Mutating a minibinder against glutathione S-transferase

Target sequence: MRLFFYPHACSMAIHIALKETGQEFDTEFVDLSTKVTGSGLDYLKINPKGAVPALGLENGKVITEVTTILTYLADLVPEKNLIPKSSSFERYEMMSLLSFISMDIHKNFSAFFYKEKIDSWIEVSKHKLSRSFDFIENKLQSNQYLNGNEISIADFYFFVMLHWCDYFSIDLEKWPKILNLKYNLGKRSSVQEVLKFESSIVL

Starting binder: MTLREEMEEKLLKIIDKQKNPELKRRLEKILAENVEKIDTEDDYYKVAFFIHMEIAIILSPSGNAYDDMQ

Structure prediction before any mutation:
């Protein structure tokens, strides 16, 4: 398998998942300004949406979208319990959680990624993120992870969202359970290895 | 070479590859504000992270790196 990535983009969730699932994989850098890959490929021929991540399979097929790639990888190793079984009701609760992270957390970072900031949009986005973090804080209760006491693909995705909070100066002091989750996820060897690798890239 | 000096050299390699003068100035500012705070490899990884994010945001073809970094 080959992961098309940019350092510290949401492709990091897939990079963590590849480590956690024990997959053999390569990484290929994508220059987001030129859409040329580290090996000189036209990235738009790999993913016409032009975004990272994309996961290239050995058969030449390509999977795109964070939640879809995470689900695919988790289903390769059902014994690791990274996702509930496809026949279970809990599977749909996980899909709901992944959709919430995507639409109510990840999407609310959009305003922060503008080169030219729009202050009123940033303020609205901060309020929406705060409401989403309030929901997650209450959901965690005494659980170690988002889906209970076992780690799941939702934790990999959510970690990247919390990692972006450091860059965008979003203070997590209001959400001590989320802050503790971020700390515990950051101790995992998979996460540490990915952070070291992606921070070492010389663009 | 000290750990700090080694880590600073690595960050300068990233910065020196950048051709956009405004971006390069922004990255040099990030390094200058943080270099004296680099005591561990983790401190280095945080500064490198901020540099990579700044590159993506400033060089975004659409003006919004979210479209690319999804």
């Amino acid at each position: 398998m080959r992961l098309f990535f940019y350092p510290h983009a949401c492709s990091m969730a897939i990079h963590i998942a590849l480590k956690e699932t024990g997959q053999e994989f390569d990484t290929e850098f994508v220059d987001l300004s030129t859409k040329v890959t580290g090996s000189g490929l036209d990235y738009l021929k790999i993913n016409p949406k032009g975004a990272v991540p994309a996961l290239g399979l050995e058969n030449g097929k390509v999977i795109t979208e964070v939640t879809t790639i995470l689900t695919y990888l988790a289903d390769l190793v059902p014994e690791k319990n990274l996702i509930p079984k496809s026949s279970s009701f809990e599977r749909y609760e996980m899909m709901s959680l992944l959709s919430f992270i995507s639409m109510d957390i990840h999407k609310n970072f959009s305003a922060f990624f503008y080169k030219e900031k729009i202050d009123s949009w940033i303020e609205v986005s901060k309020h929406k993120l705060s409401r989403s973090f309030d929901f997650i804080e209450n959901k965690l209760q005494s659980n170690q992870y988002l889906n209970g006491n076992e780690i799941s693909i939702a934790d990999f995705y959510f970690f990247v969202m919390l990692h972006w909070c450091d860059y965008f100066s979003i203070d997590l002091e209001k959400w001590p359970k989320i802050l503790n989750l971020k700390y515990n996820l950051g101790k995992r060897s998979s996460v540490q290895e990915v952070l070291k690798f992606e921070s070492s890239i010389v663009l | 070479m000290t750990l700090r000096e080694e880590m600073e050299e690595k960050l300068l390699k990233i910065i020196d590859k950048q051709k956009n003068p405004e971006l390069k100035r922004r990255l040099e500012k990030i390094l200058a504000e943080n270099v004296e705070k680099i005591d561990t490899e983790d401190d280095y990884y945080k500064v490198a992270f901020f540099i990579h994010m700044e590159i993506a945001i400033i060089l975004s073809p659409s003006g919004n790196a979210y479209d690319d970094m999804q």

The site includes a target loop with Tyr6 and His8, a stretch from His106 to Lys115, a helix carrying His163, Trp164, Asp166 and Tyr167, and the C-terminal tail around Ser199 to Leu203. The 70-residue binder meets it mostly with its third helix and the following loop, while its first helix reaches the tail.

Every structure and binding effect described here is computed, not measured. Each step mutates the baseline, meaning the best binder so far, and is compared with it.

Step 1 pairs Pro61→Met with Met69→Val in the binder's loop. Pro61 rests on the target's Leu32 and Ser33, and Met69 on its Tyr6, Ala9 and Phe113. Predicted affinity decreases, so neither is kept. Met61 moves to the target's Tyr114 and Lys115, Val69 lets go of Tyr6 and Ala9, and several hydrogen bonds vanish elsewhere. Losing proline's rigidity or methionine's reach could be responsible.

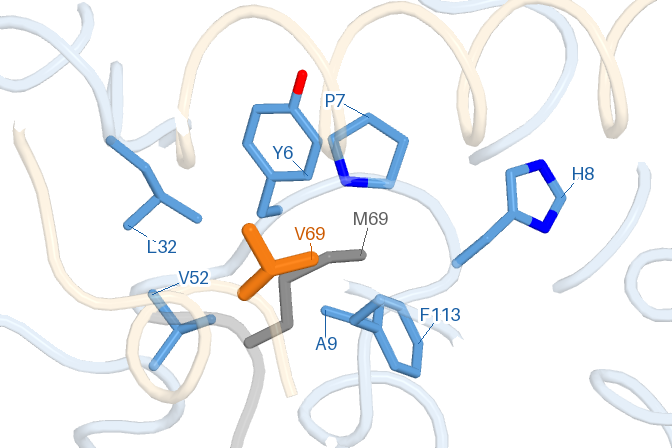
Met69→Val near the target's Tyr6, Ala9 and Phe113, with the old side chain gray, the new one orange and target residues blue. In every panel, a dashed line is a polar contact in that particular model; the text follows the consensus of the predictions, so the two can differ.

Step 2 is Asp67→Phe, at a loop residue that only grazes the target's Ala51. Predicted binding is essentially unchanged, and the baseline stays. The ring also just brushes Ala51, so it apparently has little to bury against.

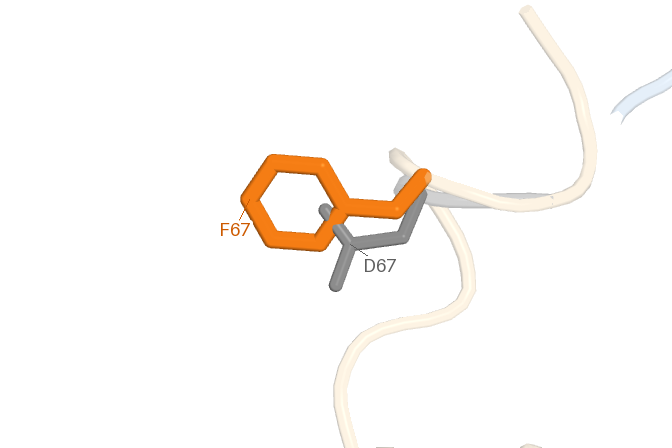
Asp67→Phe, with no target residue near enough to draw.

Step 3 tries Met53→Phe in the third helix, where methionine lies among the target's Phe113, Trp164, Tyr167 and Phe168. This design is predicted to bind more tightly and becomes the baseline. Phe53 keeps all four partners and adds His8 and Ala9, probably because a broad nonpolar ring fills this aromatic pocket more fully.

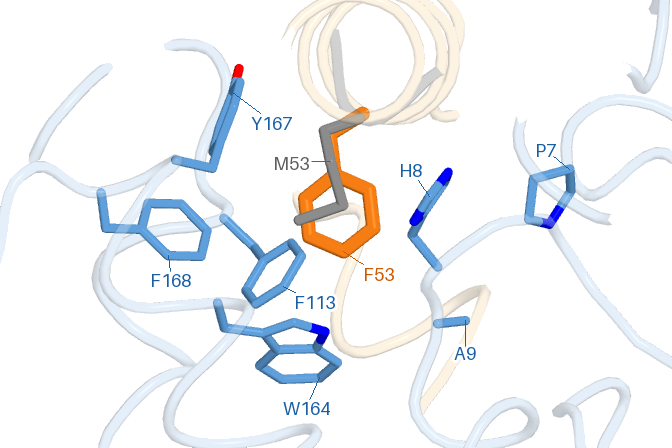
Met53→Phe among the target's His8, Phe113, Trp164 and Tyr167.

Step 4, Phe49→Lys, replaces a ring lying against the target's His8, His163, Trp164 and Tyr167. Predicted affinity holds about level, and Phe49 stays. Lysine gives up Trp164 and Tyr167 but hydrogen-bonds to the His163 backbone and forms a salt bridge with the target's Asp166. The polar gains may offset the lost packing.

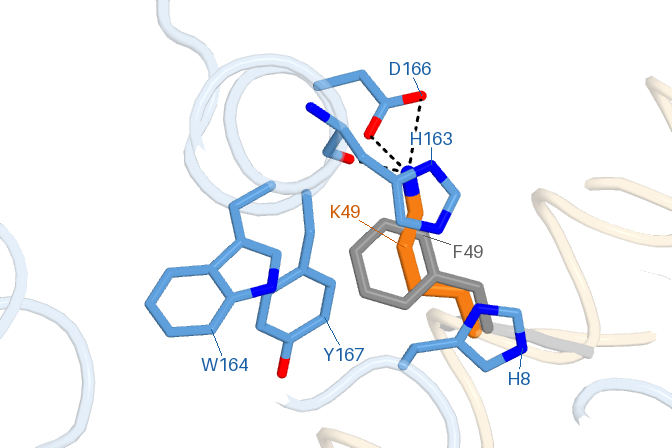
Phe49→Lys beside the target's His163, Trp164 and Asp166.

In step 5 the mutation is Ile57→Trp, at a helix position touching the target's Phe113, Lys115 and Tyr167. Predicted binding is weaker, so it is dropped. Trp57 loses Tyr167, and the binder's Ala65 loses its backbone hydrogen bond to the target's Phe113. The large indole may fit poorly enough to disturb the nearby loop.

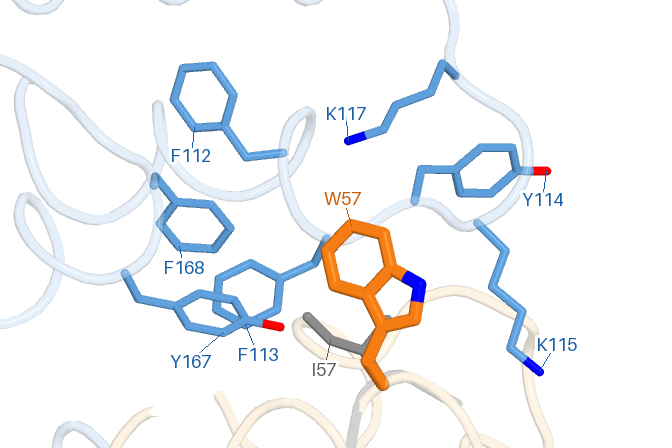
Ile57→Trp near the target's Phe113, Lys115 and Tyr167.

Step 6 makes Tyr44→Phe, removing the hydroxyl from a residue that touches the target's Ser199 and hydrogen-bonds to its backbone. Predicted binding hardly moves, and the baseline stands. The ring still meets Ser199, suggesting that the hydrogen bond is worth little.

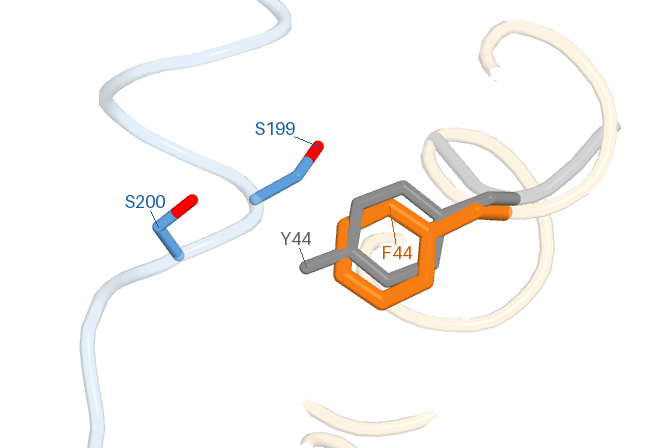
Tyr44→Phe beside the target's Ser199 and Ser200.

Step 7 combines Phe53→Val and Ile57→Val, shrinking the residue in the aromatic pocket and its neighbor on the target's Phe113, Lys115 and Tyr167. The pair is predicted to diminish binding and is discarded. Val53 retains only Phe113 and Tyr167, and Val57 no longer reaches Tyr167. Thinner packing is a plausible cause, though the two effects cannot be separated.

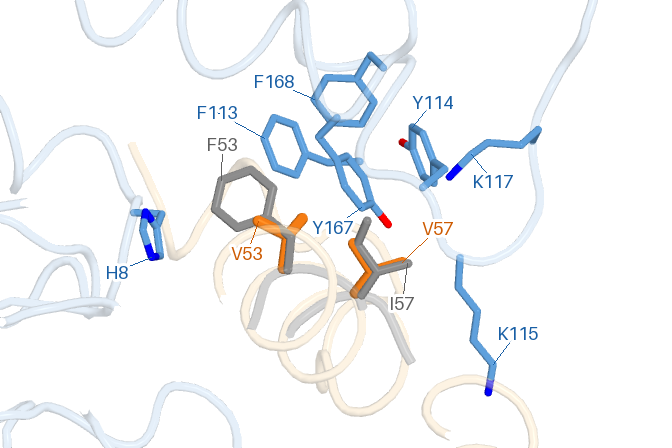
Phe53→Val and Ile57→Val by the target's Phe113, Tyr167 and Phe168.

Step 8 brings Ala48→Thr and Ile57→Phe. Ala48 sits against the target's Ser199, and Ile57 has the same three partners as before. Predicted affinity decreases sharply, and both are rejected. Thr48 gains a hydrogen bond to Ser199 and Phe57 touches four target aromatics, but the binder's Tyr44 loses Ser199 and its Phe53 loses Phe168. Either larger side chain may be displacing a neighbor.

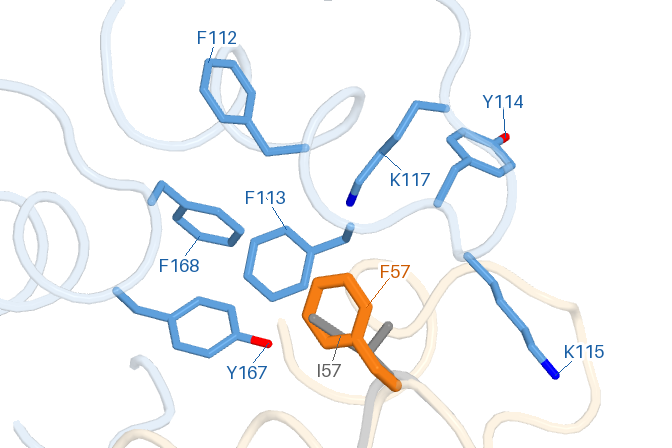
Ile57→Phe among the target's Phe112, Phe113, Tyr167 and Phe168.

Step 9 applies Phe49→Trp and Phe53→Gln to two rings that share the target's His8, Trp164 and Tyr167. The result is predicted to bind much more weakly and is set aside. Trp49 keeps its partners and adds Asp166, whereas Gln53 touches only Tyr167, and the binder's Ile14 and Lys17 release the tail. A polar amide probably suits the pocket poorly, although tryptophan's bulk may contribute.

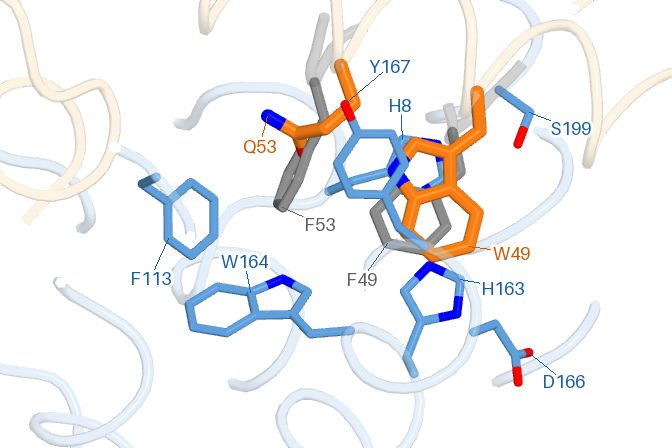
Phe49→Trp and Phe53→Gln near the target's His8, Trp164 and Tyr167.

Step 10 tests Lys13→His with Ile58→Arg. Lys13, in the first helix, skims the target's Val202, while Ile58 leans on its Lys115. There is no clear change in predicted affinity, so neither is adopted. His13 settles against Val202, and Arg58 gains hydrogen bonds with Lys115 and a salt bridge to the target's Glu116. Repulsion from the positive Lys115 may cancel those gains.

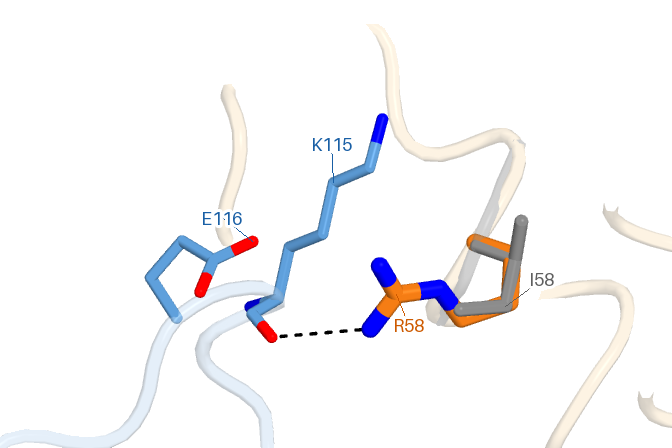
Ile58→Arg beside the target's Lys115 and Glu116.

Step 11 changes that lightly touching lysine alone, with Lys13→Ile. Predicted binding stays much the same, as does the baseline. Ile13 makes nonpolar contact with the target's Val202, apparently too small an addition to matter.

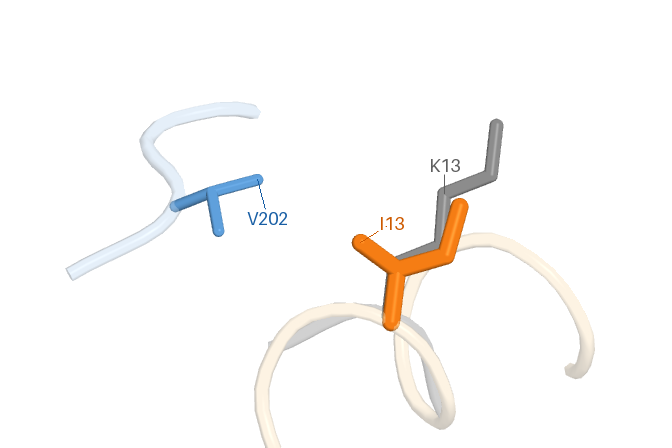
Lys13→Ile next to the target's Val202.

Step 12 joins Phe50→Asp to Ile58→Val. Phe50 covers the target's Asp166 and Tyr167, and Ile58 contacts its Lys115. Predicted binding is far weaker, and the baseline is retained. Asp50 keeps only Tyr167, and Val58 trades packing on Lys115 for a backbone hydrogen bond. Replacing a ring with a negative charge near Asp166 is the likelier culprit, since position 58 accepted arginine, but it is not tested alone.

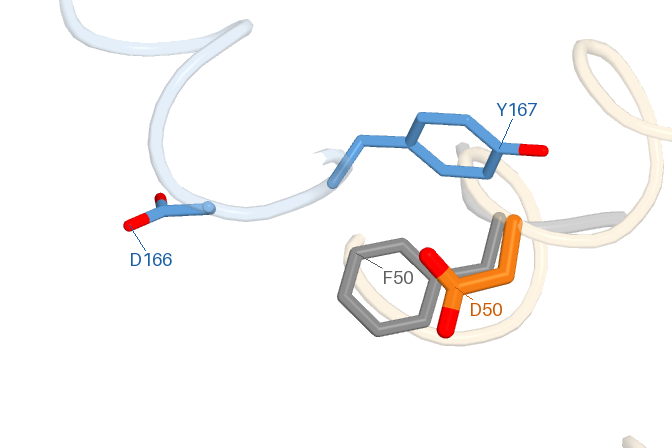
Phe50→Asp near the target's Asp166 and Tyr167.

Step 13 introduces Phe53→His in the pocket and Tyr66→Asp in the loop, where tyrosine spans the target's His106, Lys107, Ser110 and Phe113. Together they are predicted to diminish binding greatly, and neither is kept. His53 hydrogen-bonds to the target's His8 backbone but loses Ala9 and Phe168. Asp66 bonds with Lys107 and Ser110 but loses His106. These polar bonds may not repay the cost of stripping water from the new groups.

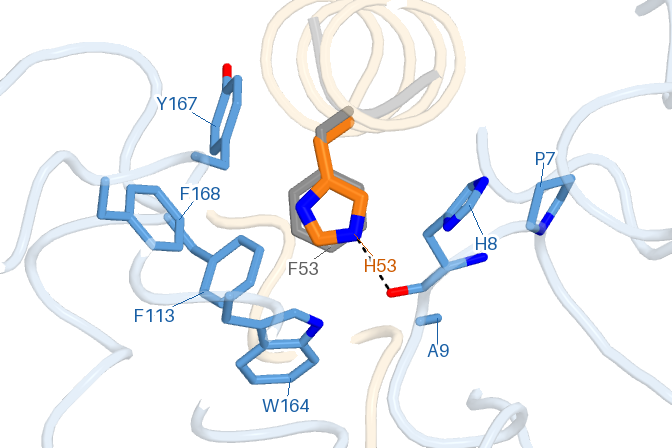
Phe53→His among the target's His8, Phe113, Trp164 and Tyr167.

Step 14 consists of Lys10→Phe and Phe49→Met. Lys10, in the first helix, has no lasting target contact, while Phe49 meets the target's His8, His163, Trp164 and Tyr167. Predicted affinity increases, and both enter the baseline. Met49 preserves all four contacts, Phe10 lies across the target's Ser200, Ile201 and Val202, and the binder's Lys17 and Gln18 hydrogen-bond to the tail's backbone. A better grip on the tail is an attractive explanation, but methionine could also contribute.

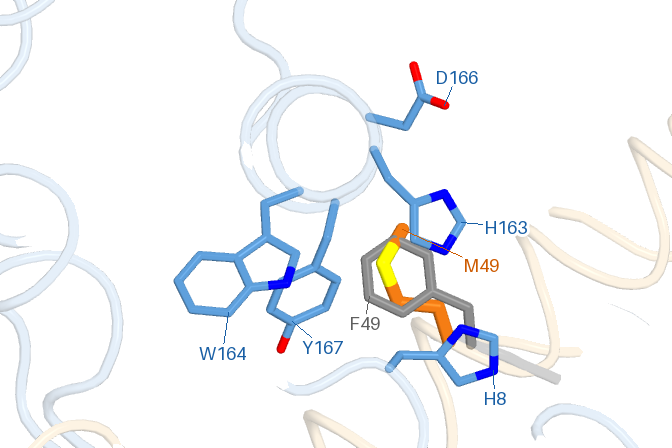
Phe49→Met against the target's His8, His163, Trp164 and Tyr167.

Step 15 couples Phe10→Tyr, on the tail, with His52→Asn. His52 sits between the target's Pro7 and His8 and its Ser199, Ile201 and Leu203, hydrogen-bonding to the Ile201 backbone. The design is predicted to bind about as well, so the baseline remains. Asn52 packs only against Pro7 and Leu203, while Tyr10 now supplies a hydrogen bond to Ile201. One change may compensate for the other.

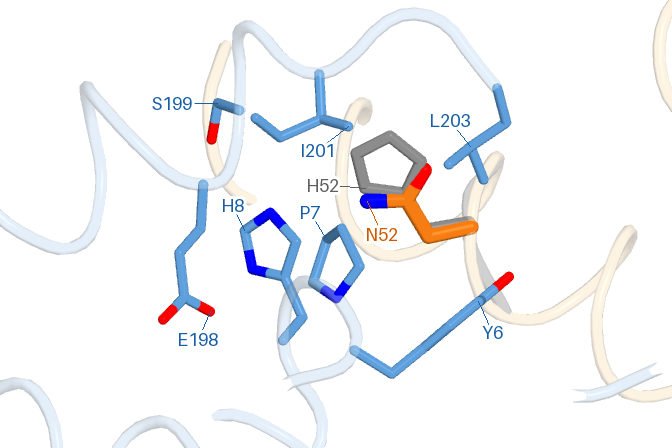
His52→Asn near the target's Pro7, His8, Ile201 and Leu203.

Step 16 makes Phe53→Arg and Tyr66→Trp, replacing the pocket ring and the loop residue on the target's His106, Lys107, Ser110 and Phe113. Predicted affinity decreases steeply, and both are discarded. The binder shifts on the target: Arg53 leaves the pocket for Asp166, Trp66 holds only Phe113, and Phe10 loses its three tail partners. A charge unsuited to the pocket, an oversized loop residue, or both could drive the shift.

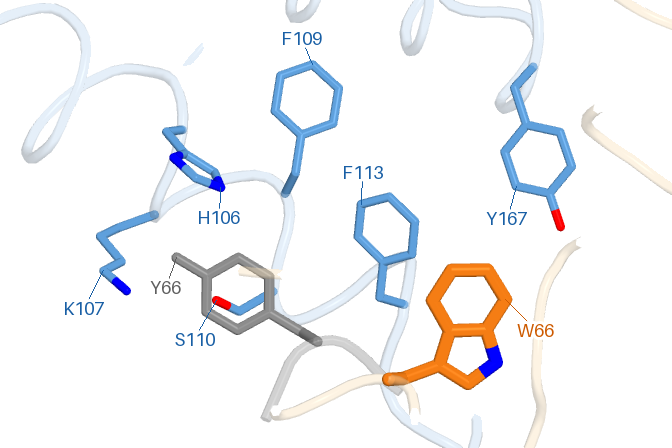
Tyr66→Trp near the target's His106, Lys107, Ser110 and Phe113.

Step 17 pairs Leu11→Gly with Phe53→Leu. Leu11 has no persistent target contact, and Phe53 currently touches the target's His8, Phe113, Trp164 and Tyr167. The combination is predicted to boost binding and becomes the baseline. Gly11 stays off the target and Leu53 touches only Tyr167, while the binder's Phe10, Ile57 and Leu59 pick up the target's Ser199, Phe168 and Ser33, respectively. The helices may settle differently, but the contacts do not really explain the gain or assign it to either mutation.

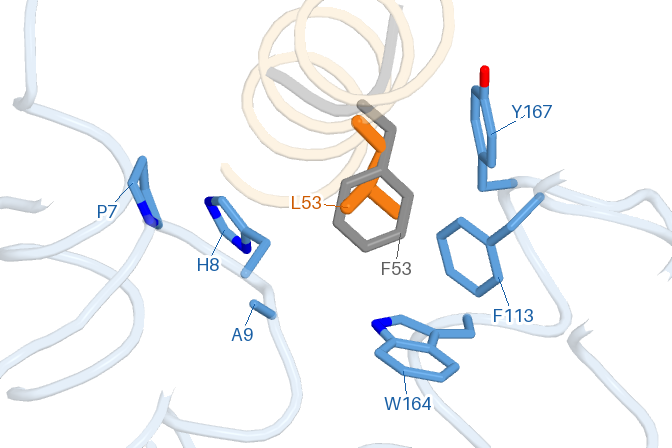
Phe53→Leu near the target's His8, Phe113, Trp164 and Tyr167.

That design is the best overall and is predicted to bind much more tightly than the start, with a confidently modelled interface. Its net mutations are Lys10→Phe, Leu11→Gly, Phe49→Met and Met53→Leu.

Final binder: MTLREEMEEFGLKIIDKQKNPELKRRLEKILAENVEKIDTEDDYYKVAMFIHLEIAIILSPSGNAYDDMQ

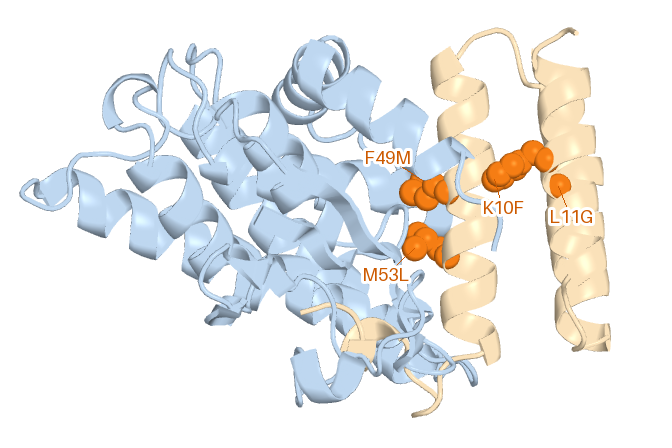
The final complex, with the target pale blue, the binder pale orange and side chains that differ from the start as orange spheres.

The predictions favor a nonpolar face on the binder's third helix, with positions 49, 50, 53 and 57 against the target's aromatic patch around Phe113, Trp164 and Tyr167. Position 53 does best with phenylalanine or, alongside Gly11, leucine. Designs with valine or a polar or charged residue there all fare worse, though each carries a second mutation. Position 57 favors isoleucine over every alternative tried, and position 49 accepts methionine, phenylalanine or lysine. At position 50, the predictions favor keeping the ring and avoiding an acid near the target's Asp166.

Around that core, they favor an aromatic residue at binder position 10 along the target's tail and retaining the loop's Pro61, Tyr66 and Met69, although these are only tested in pairs. The substitutions at binder positions 13, 44 and 67 make little difference. Extra hydrogen bonds and salt bridges bring no predicted gain here when they merely replace nonpolar packing.